# Nanobody substitutions at a charged β-sheet surface of a DUF503 protein

A β-sheet surface that mixes charged and hydrophobic side chains poses an awkward chemical problem. A binder must cover the nonpolar groups while compensating the nearby charges and backbone atoms for the water they lose. The site examined here, on a bacterial DUF503 family protein, was of this kind, and the binder was a 112-residue nanobody.

Target sequence: MVFSLGRIALYLREKPPSLKEKRRVVKSLKDRIRARFNVSISEVDNQDLRHRATLGIALVCSDRKQAQTISDRIVEFIREAKKVEIIEHDFIIENY

Starting nanobody: EVQLVESGGGLVQAGGSLRLSCVASGITFSSRSTAWYRQPPGNERDWVATIWGGRIIYADSVKGRFTVSRDNAKNTLYLQMNSLEPEDTATYYCWDFRRKIWGQGTLVTVSS

All structures and binding effects described here were predicted by computation, and none was measured. Residues are numbered sequentially along each chain, without an antibody numbering scheme. Each round modified the template, meaning the best design up to that point, and substitutions were carried forward only where stated.

## Round 1: S33→E

S33→E altered a CDR1 serine that only grazed target E88 and H89. The predicted result for binding was a large loss relative to the template. No reliable pose emerged, but a longer, negatively charged side chain would plausibly be repelled by target E88.

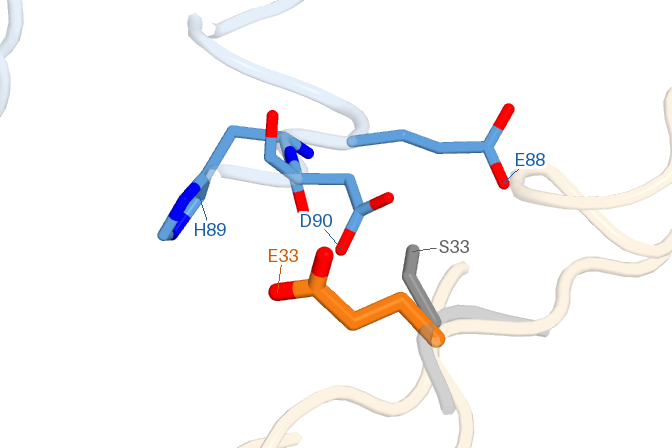
S33→E is overlaid on the template pose near target E88, H89 and D90, with the old side chain gray, the new one orange and target residues blue. In every panel, a dashed line is a polar contact in that particular model; the discussion ignores those that don't recur across predictions.

## Round 2: T50→N

T50→N replaced a CDR2 threonine that hydrogen-bonded to the backbone of target I87 and lay against target I87 and E88. With this substitution, affinity was expected to fall. The variant could not be placed with confidence. Asparagine can also donate hydrogen bonds, so the difficulty may have been its different reach and shape.

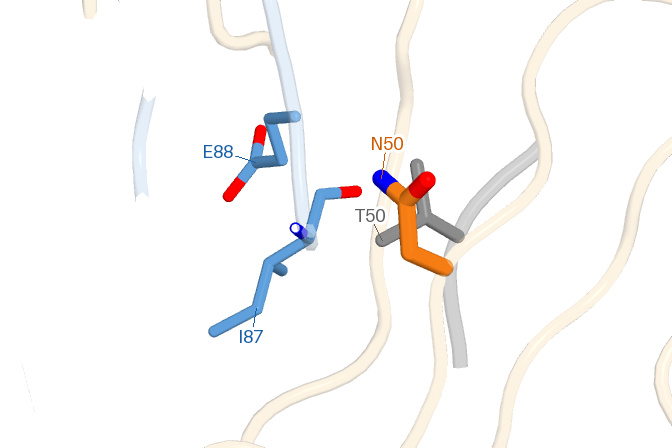
T50→N is shown with target I87 and E88.

## Round 3: K100→I

K100→I removed a CDR3 lysine that rested against target R7 despite their shared positive charge. Against the target, the variant was predicted to perform far worse than the template. Its binding geometry was uncertain. Any relief of repulsion may have been outweighed by placing a branched hydrocarbon in a polar environment.

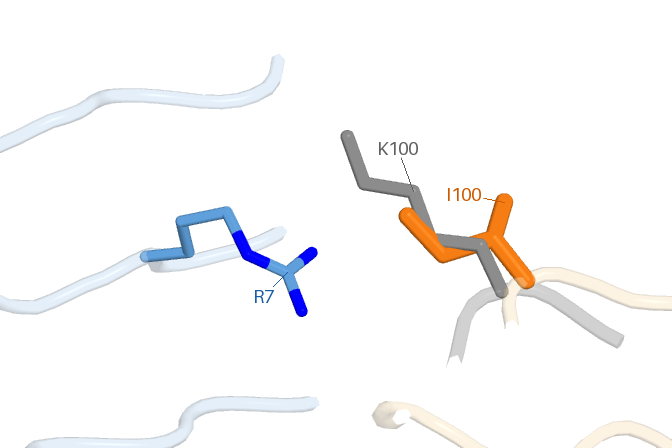
K100→I is overlaid on the template pose beside target R7.

## Round 4: T50→I

T50→I exchanged the CDR2 threonine bonded to the target I87 backbone for another β-branched residue. Carrying it, the binder was predicted to attach far less firmly. No dependable complex was obtained. Isoleucine is larger and has no hydroxyl, suggesting that branching alone could not satisfy this position.

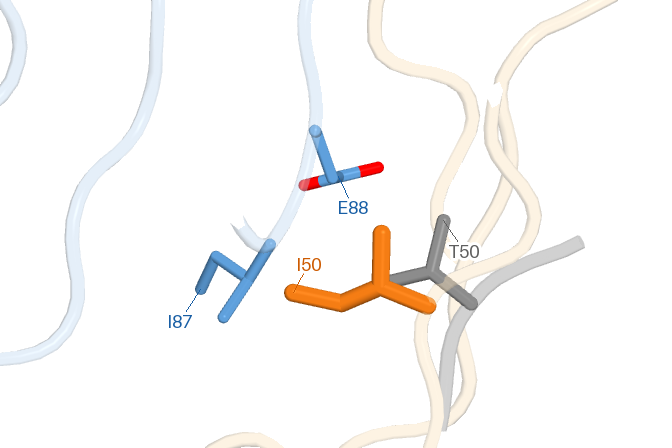
T50→I is overlaid on the template pose with target I87 and E88.

## Round 5: F97→L

F97→L changed a CDR3 residue that contacted target R7, A9, E88, H89 and D90 and hydrogen-bonded through its own backbone to that arginine. Computed binding showed a large loss relative to the template. The pose was unresolved, although leucine's forked end may have fitted this patch poorly.

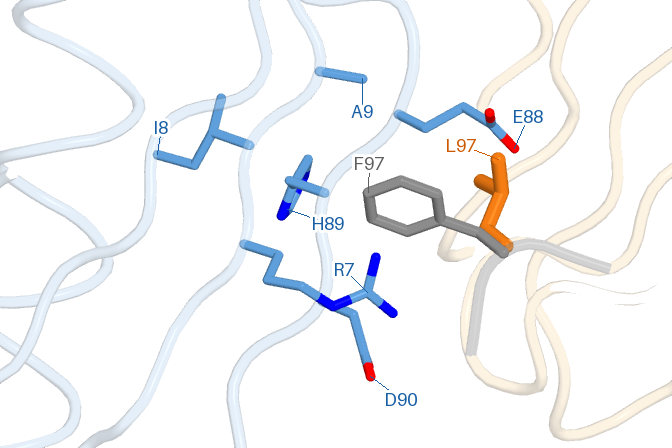
F97→L is overlaid on the template pose among target R7, A9, E88 and D90.

## Round 6: A35→F

A35→F enlarged a CDR1 alanine that made only marginal contact with target E88. Affinity was expected to fall sharply as a result. No convincing pose was found, and the likeliest explanation was a lack of room for a phenyl ring beside the target carboxylate.

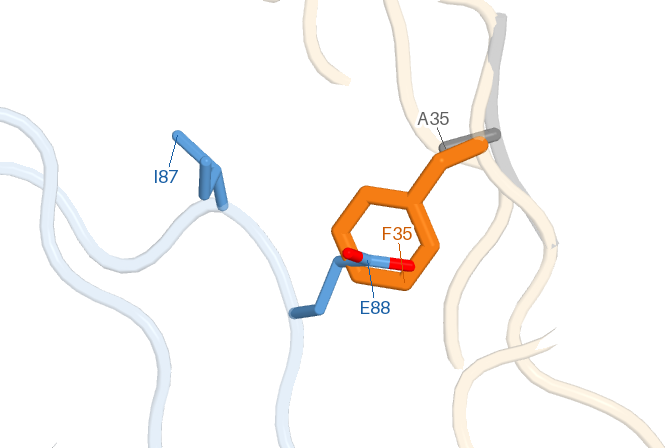
A35→F is overlaid on the template pose near target I87 and E88.

## Round 7: F97→Y

F97→Y added a hydroxyl to the CDR3 ring lying across target R7, A9 and E88 through D90. The variant performed far worse than the template in the prediction. Its contacts could not be assigned reliably. The hydroxyl may have made the side chain too long, or been buried without a partner.

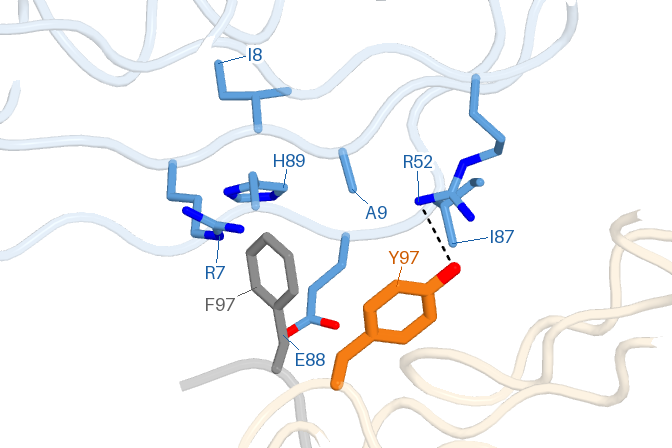
F97→Y is shown with target R7, A9, R52, I87 and E88.

## Round 8: W52→Q

W52→Q replaced a CDR2 tryptophan that leaned on target H89. With glutamine there, the binder was predicted to attach more firmly, and this variant became the template.

Binder Q52 kept the contact with target H89 and added a hydrogen bond to its backbone. A flexible amide probably suited this stretch of strand because it could reach main-chain groups that the bulky indole had not engaged.

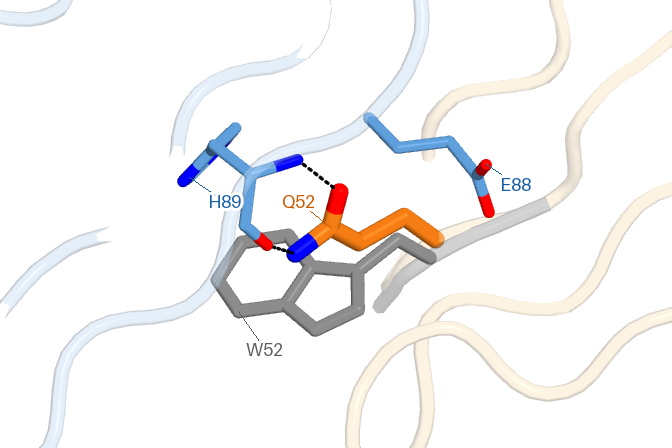
W52→Q is shown with target E88 and H89.

## Round 9: F97→L

F97→L was tried again, now alongside binder Q52, removing the ring that touched target R7, A9 and E88 through D90. The computed outcome was a large loss of binding relative to the template. Again no trustworthy pose resulted, suggesting that the change in CDR2 could not offset a poor fit of leucine in CDR3.

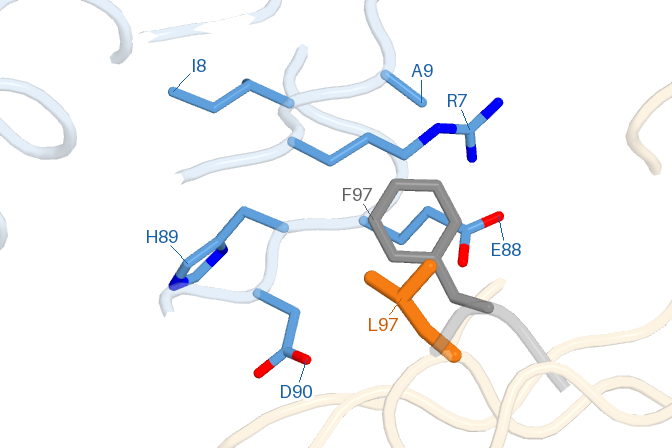
F97→L is shown with target R7, A9, E88, H89 and D90.

## Round 10: A35→T

A35→T placed a hydroxyl at the CDR1 position that just brushed target E88. Affinity was expected to hold steady, and the template was kept.

Binder T35 hydrogen-bonded to target E88, but that glutamate lost its hydrogen bond from binder framework residue Y37 and its packing with binder T50. The new bond thus appeared to replace existing interactions without net benefit.

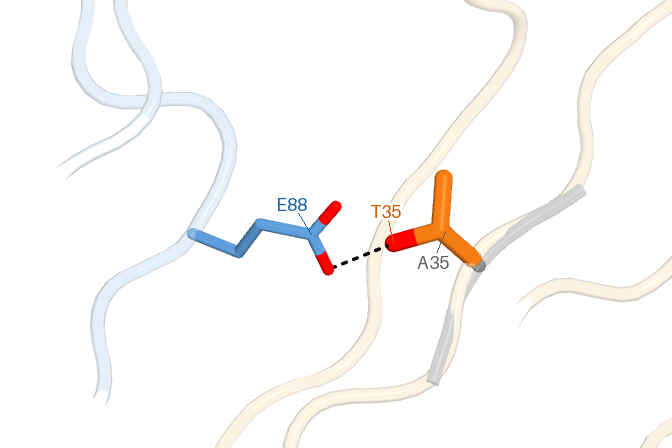
A35→T is shown beside target E88.

## Round 11: W95→N

W95→N shortened a CDR3 residue that hydrogen-bonded to target E88. The variant was predicted to perform on par with the template and was not adopted.

Binder N95 scarcely reached target E88, while binder A35 gained contact with it, and the backbone of binder R98 lost its hydrogen bond to target R7. The tryptophan's bond seemed dispensable, perhaps because neighbouring residues settled around the glutamate.

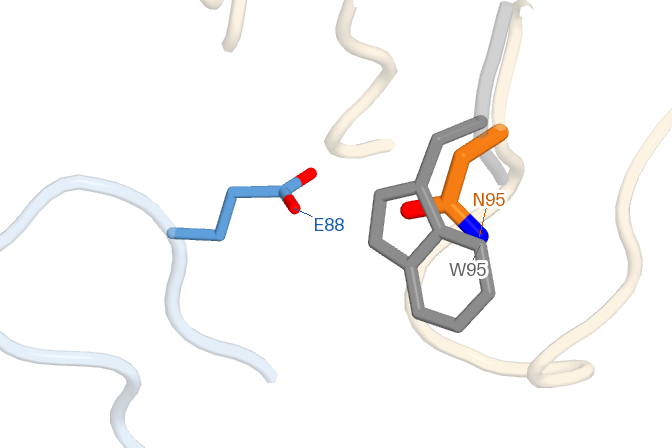
W95→N is shown beside target E88.

## Round 12: T50→R

T50→R put a long cation in place of the CDR2 threonine that sat against target I87 and E88 and bonded to the I87 backbone. So modified, the binder was expected to attach far less firmly. No pose could be established. Any attraction to target E88 was probably outweighed by crowding and loss of the short hydroxyl contact.

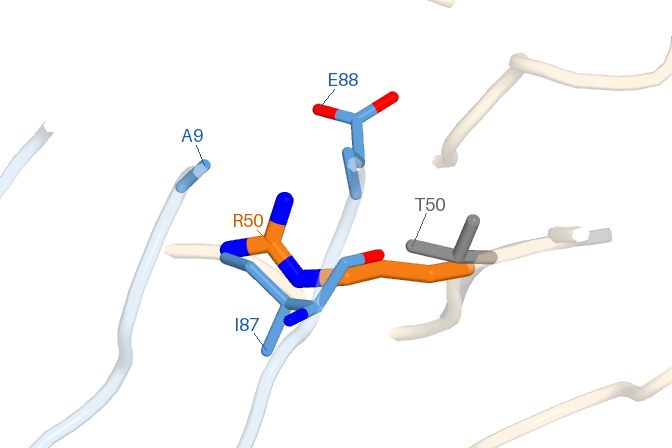
T50→R is overlaid on the template pose with target A9, I87 and E88.

## Round 13: F97→M

F97→M substituted a flexible thioether for the CDR3 ring spanning target R7, A9 and E88 through D90. Modelled binding showed a loss relative to the template.

Binder M97 preserved those contacts, including the backbone hydrogen bond to target R7, and also reached target I8. The contacts therefore did not explain the loss, although immobilizing a flexible chain may have carried a cost.

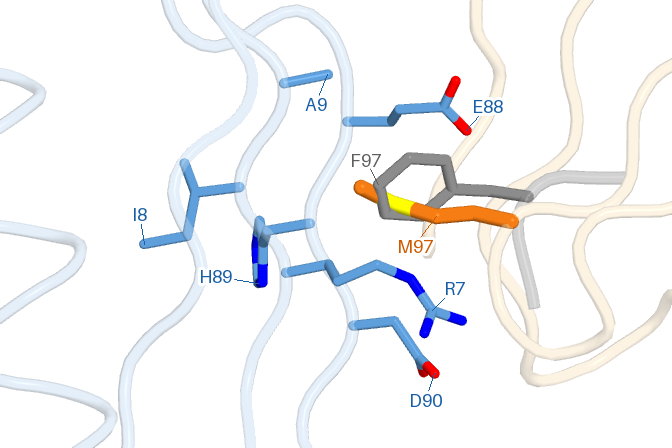
F97→M is shown with target R7, I8, A9, E88, H89 and D90.

## Round 14: K100→Q

K100→Q neutralized the CDR3 lysine lying against the like-charged target R7. With this substitution, affinity was predicted to rise, and the variant became the template.

Binder Q100 still touched target R7. Binder F97 gained contact with target I8, while the backbones of binder F97 and R98 lost their hydrogen bonds to target R7. Glutamine presumably removed the repulsion while remaining polar and flexible, as isoleucine had not.

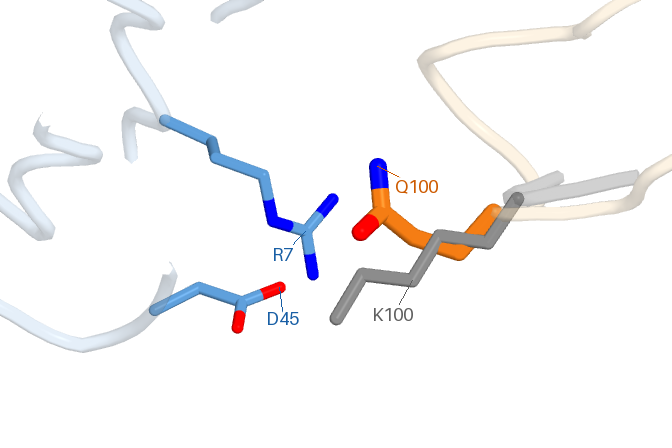
K100→Q is shown with target R7 and D45.

## Round 15: Q52→N and Q100→E

Q52→N shortened the CDR2 amide bonded to the target H89 backbone, and Q100→E charged the CDR3 residue touching target R7. The double variant was predicted to perform worse than the template.

Binder N52 hydrogen-bonded to both the backbone and side chain of target H89. Binder E100 formed a salt bridge with target R7, which also regained its bonds to the binder F97 and R98 backbones. However, binder D46 lost a hydrogen bond to target H51, and binder F97 lost contact with target I8. These largely favorable-looking changes did not account for the outcome, and neither substitution could be blamed alone.

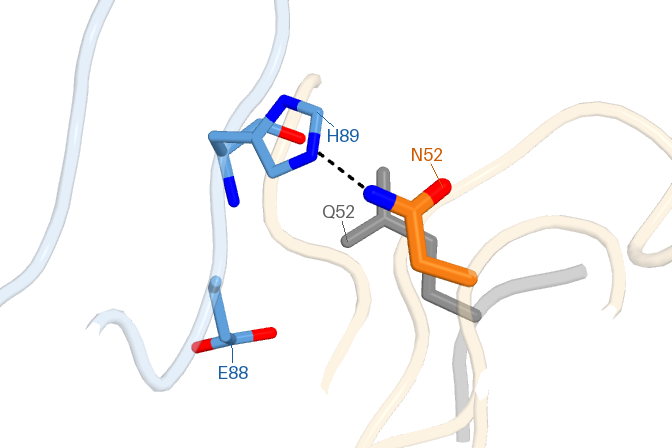
Q52→N is shown with target E88 and H89.

## Round 16: R55→F

R55→F removed a CDR2 positive charge close to target R79. Carrying it, the binder was expected to attach about as firmly as before, so the template stayed unchanged. Binder F55 made no persistent target contact. The repulsion it removed may have been weak, possibly because water screened the arginines.

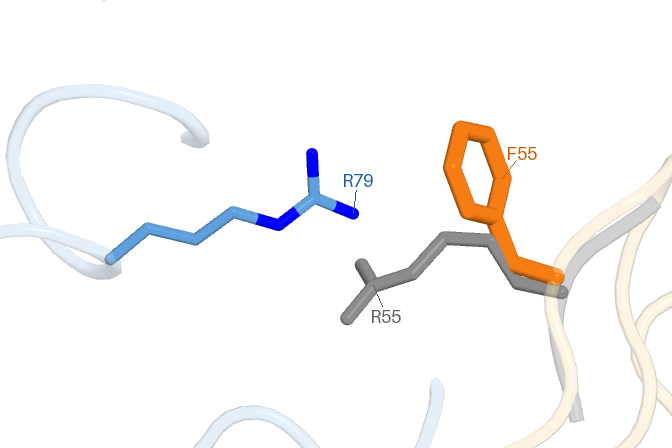
R55→F is shown near target R79.

## Round 17: F97→Y and R98→S

F97→Y and R98→S altered adjacent CDR3 residues. The phenylalanine had covered target R7 through A9 and E88 through D90, while the arginine formed a salt bridge with target D90 and a hydrogen bond to the target F91 backbone. The predicted result was a large loss of binding relative to the template.

No credible pose was available. Tyrosine had already fared badly alone, so any further cost of removing the salt bridge could not be separated.

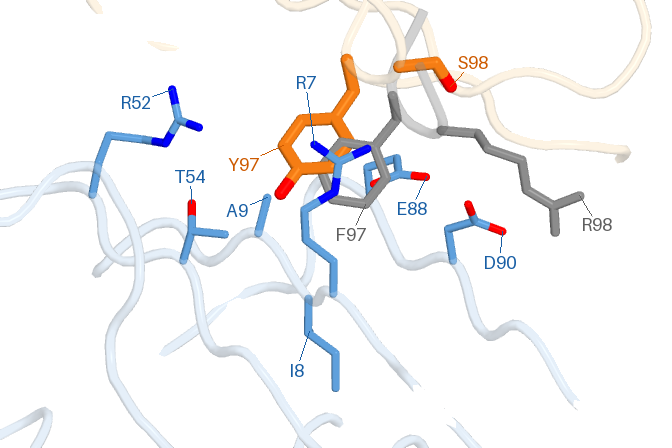
F97→Y and R98→S are shown with target R7, A9, E88 and D90.

## Round 18: T50→K and R55→D

T50→K and R55→D changed the CDR2 threonine bonded to the target I87 backbone and the arginine near target R79. With both present, affinity was expected to fall steeply. The complex could not be modelled reliably. Aspartate could in principle attract target R79, and earlier rounds made the loss of binder T50 the likelier cause, though this was not isolated.

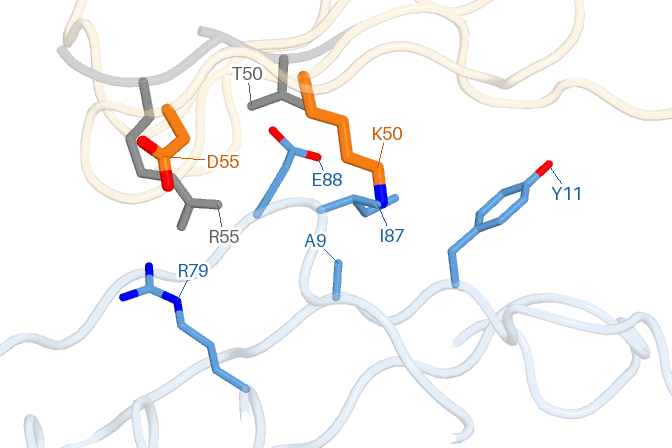
T50→K and R55→D are overlaid on the template pose with target Y11, R79, I87 and E88.

## Round 19: I56→T and F97→I

I56→T changed a CDR2 residue with no lasting target contact, and F97→I replaced the CDR3 ring covering target R7 through A9 and E88 through D90. The variant was predicted to perform better than the template and replaced it.

Binder T56 likewise made no stable contact. Binder I97 touched target R7, E88 and D90, and its backbone hydrogen-bonded to that arginine. Elsewhere, binder A35 gained packing with target E88, and binder D46 with target Y11 and H51. A compact, β-branched residue may have let the nanobody seat more closely, but neither substitution was tested alone.

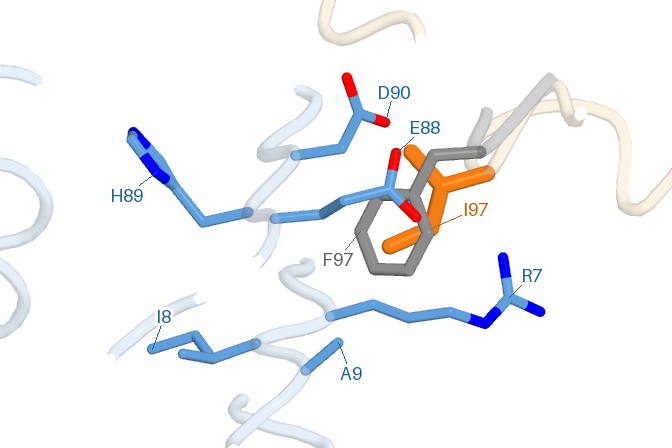
F97→I is shown with target R7, I8, A9, E88, H89 and D90.

## The design carrying W52→Q, I56→T, F97→I and K100→Q

The round 19 variant was the best overall. It was predicted to bind far better than the starting nanobody, and its interface was modelled with confidence.

Final sequence: EVQLVESGGGLVQAGGSLRLSCVASGITFSSRSTAWYRQPPGNERDWVATIQGGRTIYADSVKGRFTVSRDNAKNTLYLQMNSLEPEDTATYYCWDIRRQIWGQGTLVTVSS

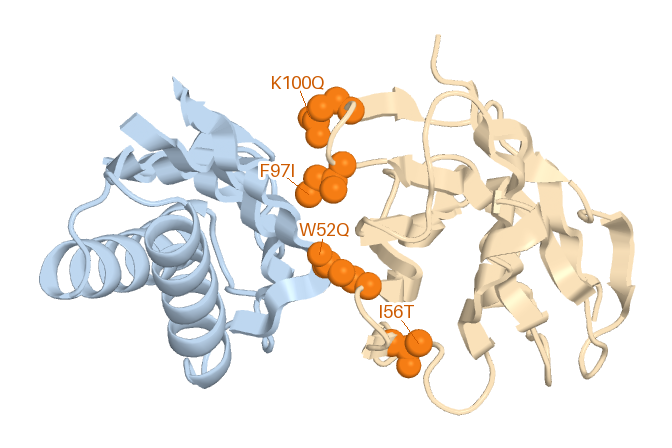
The whole final complex is shown with the target pale blue, the binder pale orange and the side chains that differ from the start as orange spheres.

## What the predictions favored

The predictions favored precise polar contacts along the target strand from I87 to D90. Binder T50 bonded to the target I87 backbone, and every variant replacing it lost predicted affinity. Glutamine at binder position 52 reached the target H89 backbone and was preferred to tryptophan. Target E88 received hydrogen bonds from binder S33, Y37 and W95, although W95 appeared replaceable, and binder R98 paired with target D90.

Near target R7, the predictions favored neutral, polar glutamine at binder position 100 and a hydrophobic residue of particular shape at position 97, either phenylalanine or, together with T56, isoleucine. The binder framework supplied further contacts that were never varied: W47 covered target Y11 and I87, and D46 engaged target Y11, H51 and R52.

The binder changes to avoid, by these predictions, were glutamate at 33, a bulky ring at 35, larger residues at 50, isoleucine at 100, and leucine, tyrosine or, less severely, methionine at 97. Added hydrogen bonds or salt bridges did not reliably improve computed binding, and this surface appeared to demand a close steric fit as well as complementary chemistry.